# Side-chain swaps in a nanobody against an Odoribacter DUF1573 protein

Target, a DUF1573 domain-containing protein from Odoribacter (possibly a single domain): MYTLLIDELSSEYPATLETGKGRMNFKKTALDAGKLALNSEYEFNFEFENTGEEPVIITFVSSTCGCAKPEWSKKPILPHEKGVIKVRFHAEKYGNFVRSVFVQSTAQNFVEQLLLRGHVPFNHSNQ

Starting nanobody, numbered sequentially rather than by an antibody scheme: EVQLVESGGGLVQAGGSLRLSCAASGRVFSIRVMGWFRQAPGKERTFVARIDWDSGITYYADSVKGRFTISRDNAKNTVYLQMNSLKPEDTAIYYCAALIRDSDGEFGLYWGQGTQVTVSS

A model of the two together, with the target as the first chain:
């Protein structure tokens, strides 16, 4: 029963964590932030659904730089439930950028790669 | 620079076994995940198996469960795929993949060049 399994998974890591049939399906795996202001903070959301047959737990989310800080729920995402990976981005440098966020989970697929791209225009302080 | 190098492919009769290896080398700080994909002629690359590095938890495609075993050697930064009870349908190029944090602290997804496995009737 999903409810009993979810309670067990949410309260402790069981020795028999389900493998195989969860599936993360992202609405978009790439977001274009467009034009960003230097030294500003932004939040971007990567939305997904568990289109598989078993709960999915996100186990780790890594980023290619400290300027992109991911946040995610530690609770199981049940079949057909939706979830989100939030990325808090601090625009530290001028120019075009592409940042990767890698999502590890109990889903059967390998690691999911999410892309955040955009640019920070050069800002002449006297113009 | 991080590199993944596969080995262990070859020709084998149906019912036989092979063991694939993939070593990560270069600017490796830590490995998060290693695993295997395969691509048959004219088909898309598909997931075979992975191992989450620290926990040792393994995941398998349904088509290989019970026949293939993924394992790792932490000291050698190496993942293995023991393939038993091979079928002609297992014929493919097998690719190693890894999520690795490099020596500069950056995460990246790396791929090997592939190793051919051919299972004859």
């Amino acid at each position: 029963m999903y409810t009993l399994l979810i309670d067990e998974l949410s309260s402790e890591y069981p020795a028999t964590l389900e493998t195989g049939k969860g599936r993360m399906n992202f609405k978009k795996t790439a977001l274009d932030a467009g034009k960003l202001a230097l030294n500003s903070e932004y939040e971007f959301n990567f939305e997904f659904e568990n289109t598989g047959e078993e709960p999915v737990i996100i186990t780790f989310v890594s980023s290619t730089c400290g300027c992109a800080k991911p946040e995610w729920s530690k609770k199981p995402i049940l079949p057909h439930e939706k979830g989100v990976i939030k990325v808090r981005f601090h625009a530290e440098k001028y120019g075009n950028f592409v940042r990767s966020v890698f999502v590890q989970s109990t889903a059967q697929n390998f690691v999911e790669q999410l892309l955040l791209r955009g640019h920070v225009p050069f800002n002449h302080s006297n113009q | 620079e991080v590199q993944l190098v596969e080995s262990g492919g070859g020709l084998v009769q149906a019912g036989g076994s092979l063991r694939l290896s993939c070593a990560a080398s270069g600017r490796v700080f830590s490995i998060r995940v290693m695993g295997w994909f395969r691509q048959a002629p004219g088909k898309e690359r598909t997931f075979v198996a992975r191992i989450d590095w620290d926990s040792g938890i393994t995941y398998y495609a349904d088509s290989v469960k019970g026949r293939f075993t993924i394992s790792r050697d932490n000291a050698k930064n190496t993942v293995y795929l023991q393939m038993n009870s091979l079928k002609p349908e297992d014929t493919a190029i097998y690719y190693c993949a890894a999520l690795i944090r490099d020596s500069d602290g950056e995460f990246g997804l790396y791929w090997g060049q592939g190793t051919q496995v051919t299972v004859s009737s």

All structures and binding effects described here were predicted by computation, and none was measured in a laboratory.

## Round 1: Asn52 and Glu59

Asparagine in place of the nanobody's Asp52, with glutamate in place of Tyr59, was predicted to be severely damaging. In CDR2, Asp52 had made no lasting contact, whereas Tyr59 had rested against target Thr19 and Thr106. The variant could not be placed reliably. Trading an aromatic ring for a charge may have cost that packing, though neither swap was tested alone.

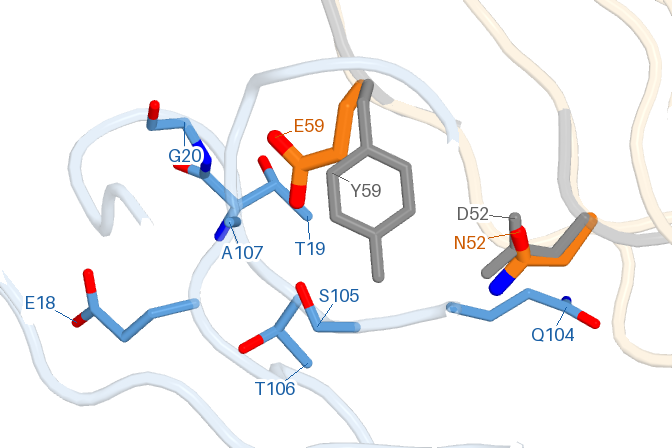
Asn52 and Glu59 overlaid on the earlier pose near target Thr19 and Thr106, with old side chains gray, new ones orange and target residues blue. Dashes in these pictures mark polar contacts in a single prediction; the text counts only contacts that most of the models share.

## Round 2: Leu107

Leucine in place of Phe107 in CDR3 probably scored below the starting design. Like the ring, leucine touched target Ser62 and Phe102. Elsewhere, the nanobody gained contacts with Asn109 and Phe110, but its Arg32 lost a hydrogen bond to target Gln104, and its Leu99 lost contact with the same residue. Those losses may have outweighed the gains.

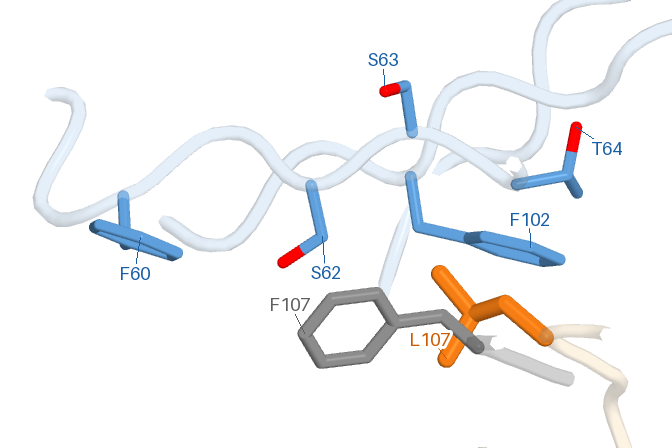
Leucine replacing Phe107 beside target Phe60, Ser62 and Phe102.

## Round 3: Ile28

With isoleucine in place of Val28 in CDR1, predicted affinity increased. Neither residue touched the target consistently. Framework Phe47 gained a contact with target Asn109, but that did little to explain the result. The Ile28 design became the current lead.

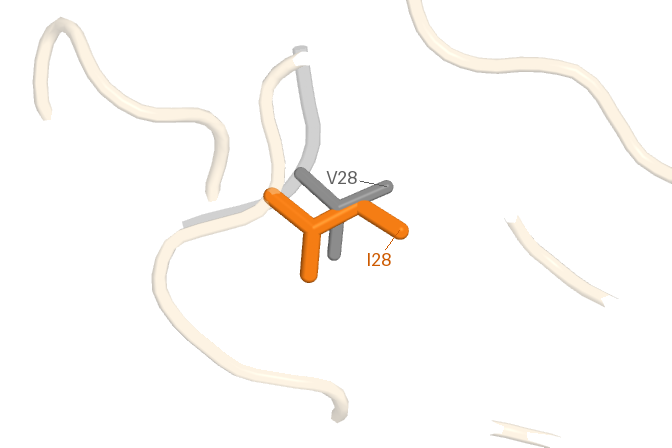
Isoleucine replacing Val28, with no target residue close enough to show.

## Round 4: Arg107

Arginine in place of Phe107 was predicted to diminish binding sharply. In the current lead, the ring lay against the target's strand residues Phe60, Ser62 and Phe102. The variant had no dependable pose, perhaps because a long, charged side chain suited this largely aromatic patch poorly.

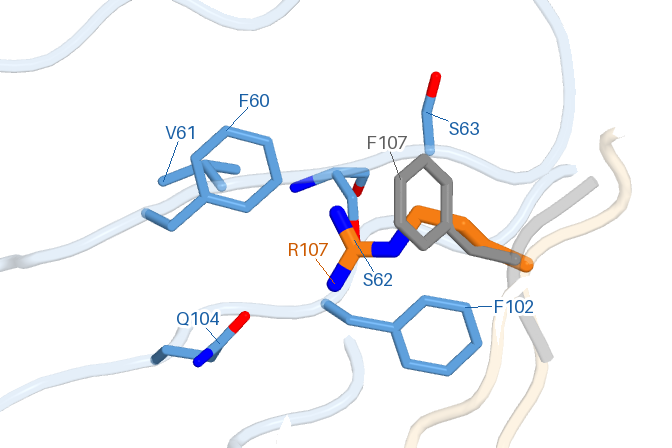
Arg107 overlaid on the earlier pose near target Phe60, Ser62 and Phe102.

## Round 5: Leu33 and Leu34

Leucine in place of both Val33 and Met34 in CDR1 scored far below the current lead. Val33 had nestled against target Gln104, Phe110 and Val111, while Met34 only grazed Phe110. No convincing complex emerged. Both swaps preserved hydrophobic character, so altered shape was a plausible cause, but their effects could not be separated.

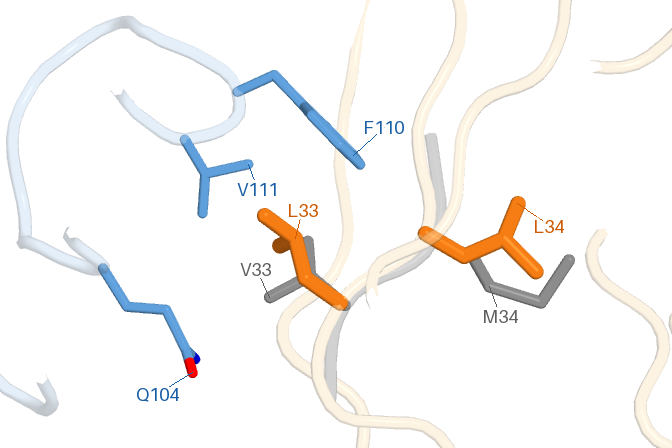
Leu33 and Leu34 overlaid on the earlier pose near target Gln104, Phe110 and Val111.

## Round 6: Asn50

Asparagine in place of Arg50 in CDR2 was predicted to be highly deleterious. Arginine had hydrogen-bonded to the target backbone at Ser105, Ala107, Asn109 and Phe110, and also leaned on Phe110. The variant's position was unresolved. Asparagine probably lacked the reach and the array of hydrogen-bond donors needed to hold this loop.

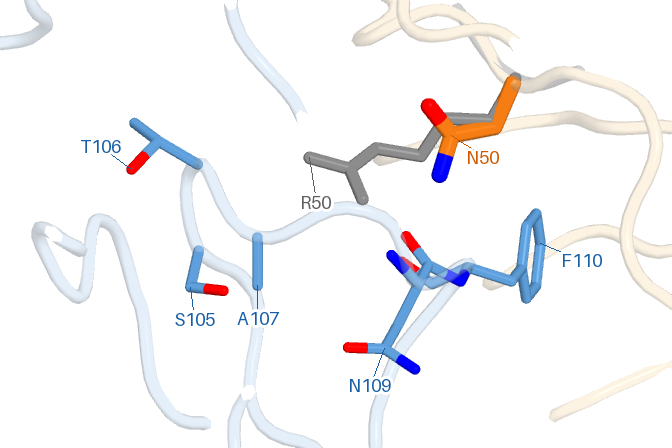
Asn50 overlaid on the earlier pose near target Ser105, Ala107, Asn109 and Phe110.

## Round 7: Thr107

Predicted affinity decreased steeply with threonine in place of Phe107, and the model settled on no clear binding arrangement. This small, branched residue may have given up the ring's packing against target Phe60, Ser62 and Phe102 without supplying anything in return.

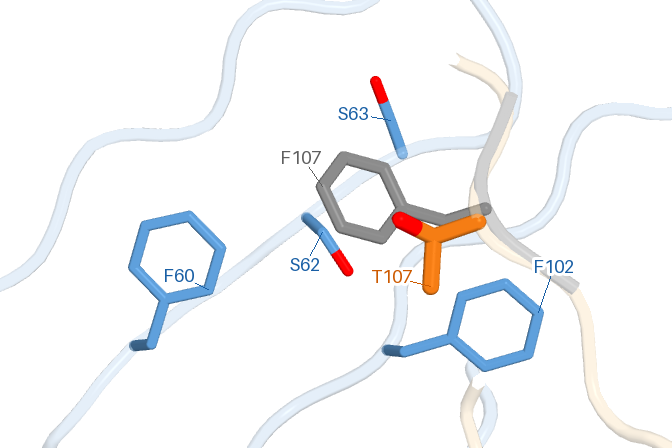
Thr107 overlaid on the earlier pose near target Phe60, Ser62 and Phe102.

## Round 8: Lys32 and Ile33

Lysine in place of Arg32, together with isoleucine in place of Val33, was predicted to be very damaging. Arg32 had touched target Phe60 and hydrogen-bonded to Gln104, next to Val33's contacts with Gln104, Phe110 and Val111. The variant yielded no trustworthy pose. Lysine kept the charge but lacked arginine's flat guanidinium group, and isoleucine added bulk; either could have disturbed the fit.

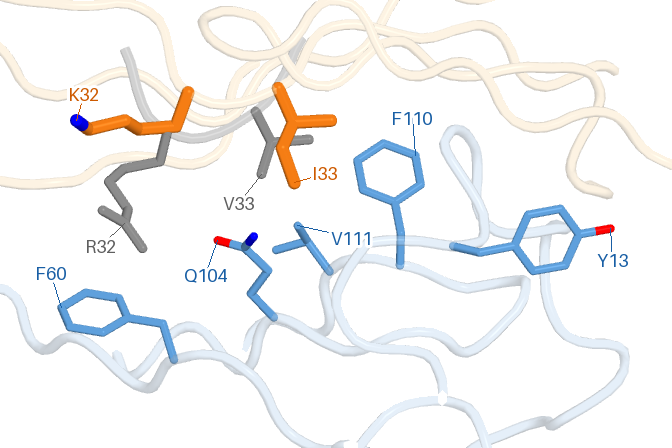
Lys32 and Ile33 with target Phe60, Gln104, Phe110 and Val111.

## Round 9: Leu33 and Phe99

Leucine in place of Val33, with phenylalanine in place of Leu99 in CDR3, was predicted to be neutral. Leu33 kept valine's partners, target Gln104, Phe110 and Val111. Phe99 retained target Phe102 and exchanged Gln104 for Phe60 and Val111. Nanobody Leu109 also reached Val111, while Phe47 lost target Asn109 and Phe110.

Gains and losses apparently balanced, and the current lead stayed. Since leucine fitted at position 33 here, round 5's result may have depended on Leu34 or on the pairing.

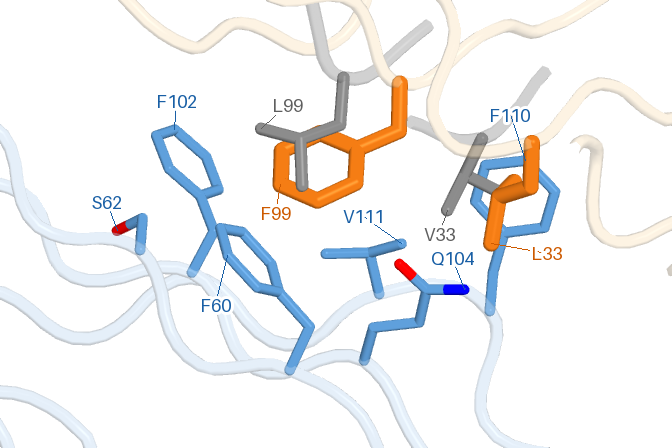
Leu33 and Phe99 among target Phe60, Phe102, Gln104, Phe110 and Val111.

## Round 10: Phe35 and Tyr107

Phenylalanine in place of Gly35 in CDR1, plus tyrosine in place of Phe107, scored far below the current lead. Gly35 had only brushed target Phe110, and Phe107 had covered Phe60, Ser62 and Phe102. No reliable complex was found. A ring where glycine had no side chain could have caused crowding, although tyrosine's added hydroxyl could not be excluded as a cause.

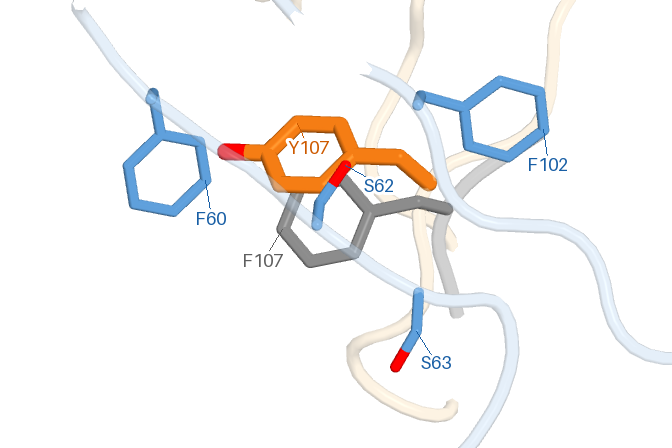
Tyr107 overlaid on the earlier pose near target Phe60, Ser62 and Phe102.

## Round 11: Thr59 and Gln99

Threonine in place of Tyr59 and glutamine in place of Leu99 were together predicted to diminish binding greatly. Tyr59 had spanned target Thr19, Gly20 and Thr106, while Leu99 met Phe102 and Gln104. The variant's placement was uncertain. Shortening one side chain and making the other polar plausibly weakened packing at both sites.

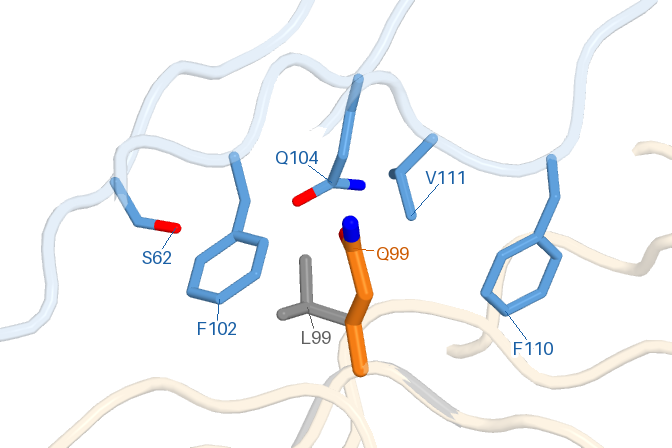
Gln99 overlaid on the earlier pose near target Phe102 and Gln104.

## Round 12: Tyr108 and Ile109

With tyrosine in place of Gly108 and isoleucine in place of Leu109, predicted affinity decreased drastically. In CDR3, Gly108 had skimmed target Phe102, and Leu109 had bridged Phe102 and Phe110. With no credible pose for the variant, lost glycine flexibility, added bulk and altered branching all remained possible explanations.

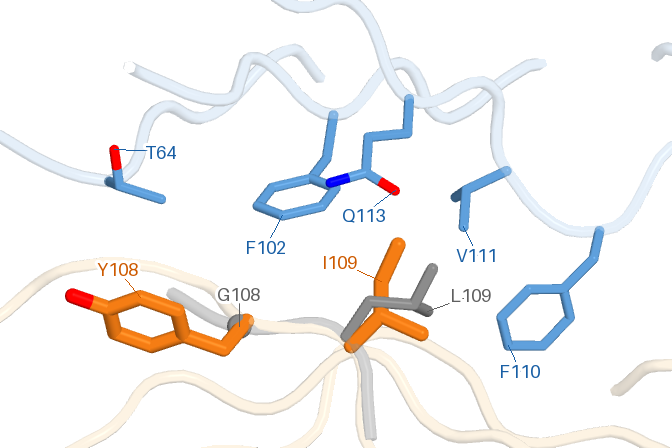
Tyr108 and Ile109 overlaid on the earlier pose near target Phe102 and Phe110.

## Round 13: Glu54 and Gln101

Glutamate in place of Asp54 in CDR2, with glutamine in place of Arg101 in CDR3, was predicted to be beneficial. Neither position made a persistent target contact before or after, so the contacts left the gain unexplained. Both swaps joined Ile28 in the current lead.

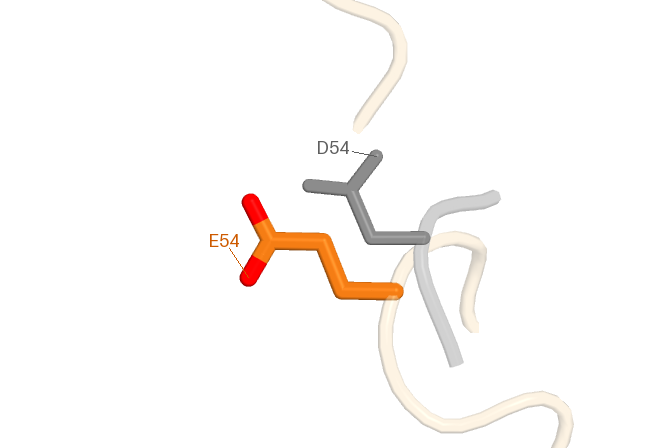
Glutamate replacing Asp54, with no target residue near enough to draw.

## Round 14: Arg107

Arginine in place of Phe107, now alongside Glu54 and Gln101, scored far below the current lead. Once more, a ring lying on target Phe60, Ser62 and Phe102 was removed and no firm pose resulted. The repeat supported the inference that this patch disfavored a long, charged residue.

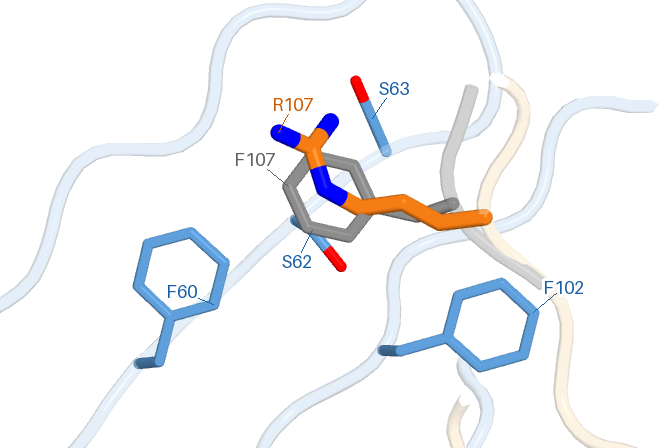
Arginine replacing Phe107 near target Phe60, Ser62 and Phe102.

## Round 15: Thr106 and Ser107

Threonine in place of Glu106, with serine in place of Phe107, was predicted to boost binding. Glu106 had scarcely reached target Thr64, whereas threonine sat against both Thr64 and Cys65. Ser107 gave up target Phe60 but kept Phe102, hydrogen-bonded to Ser62 and formed a backbone-to-backbone hydrogen bond with Ser63. Nanobody Gln101 now touched Phe60, while Leu99 lost target Val111.

Smaller side chains may have let CDR3 approach the target strand, exchanging ring packing for hydrogen bonds. Threonine alone at position 107 had scored poorly, so smallness and a hydroxyl were apparently not enough. Both swaps were kept, and neither could be credited separately.

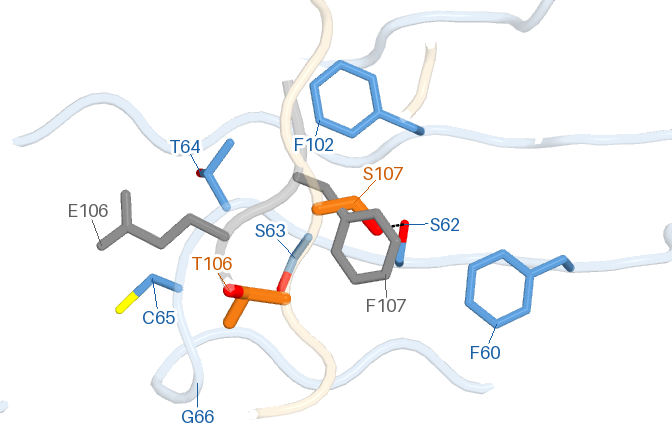
Thr106 and Ser107 beside target Ser62, Ser63, Thr64, Cys65 and Phe102.

## The resulting design

The best design carried Ile28, Glu54, Gln101, Thr106 and Ser107. It scored far above the starting nanobody, and its interface was predicted with confidence.

Final sequence: EVQLVESGGGLVQAGGSLRLSCAASGRIFSIRVMGWFRQAPGKERTFVARIDWESGITYYADSVKGRFTISRDNAKNTVYLQMNSLKPEDTAIYYCAALIQDSDGTSGLYWGQGTQVTVSS

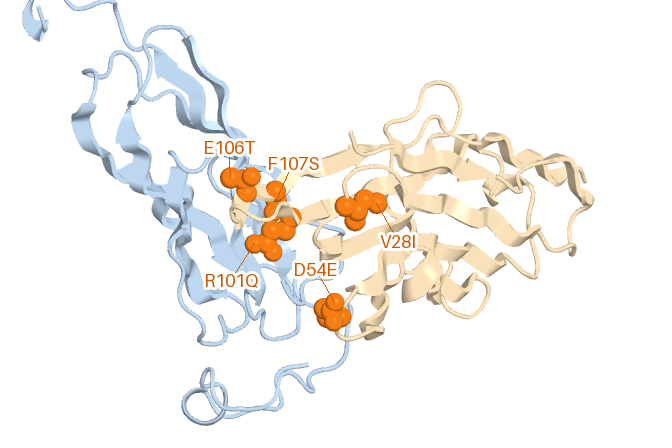
The final complex, with the target pale blue, the nanobody pale orange and side chains differing from the start as orange spheres.

## What this target wants from a binder

The predictions favored hydrophobic cover for the target's aromatic residues. Nanobody Val33, Phe37, Phe47, Ala97 and Leu109 surrounded target Phe110, while Leu99 and Leu109 met Phe102. They also favored arginine at position 50, where it bonded to the target backbone from Ser105 to Phe110. Nanobody Tyr59 on target Thr19 and Thr106, Arg32 on Phe60, and the backbone bond from Tyr60 to target Gln108 also persisted.

At position 107, the predictions favored phenylalanine or, better, serine paired with Thr106, engaging the target from Ser62 to Cys65. Larger hydrophobic residues at positions 33 and 99 were tolerated together.

The clearest swaps to avoid were asparagine at position 50 and arginine or a lone threonine at 107, with leucine at 107 probably unfavorable too. Evidence from paired swaps alone also argued against replacing Tyr59 or Arg32, making position 99 polar, or putting rings in place of Gly35 or Gly108.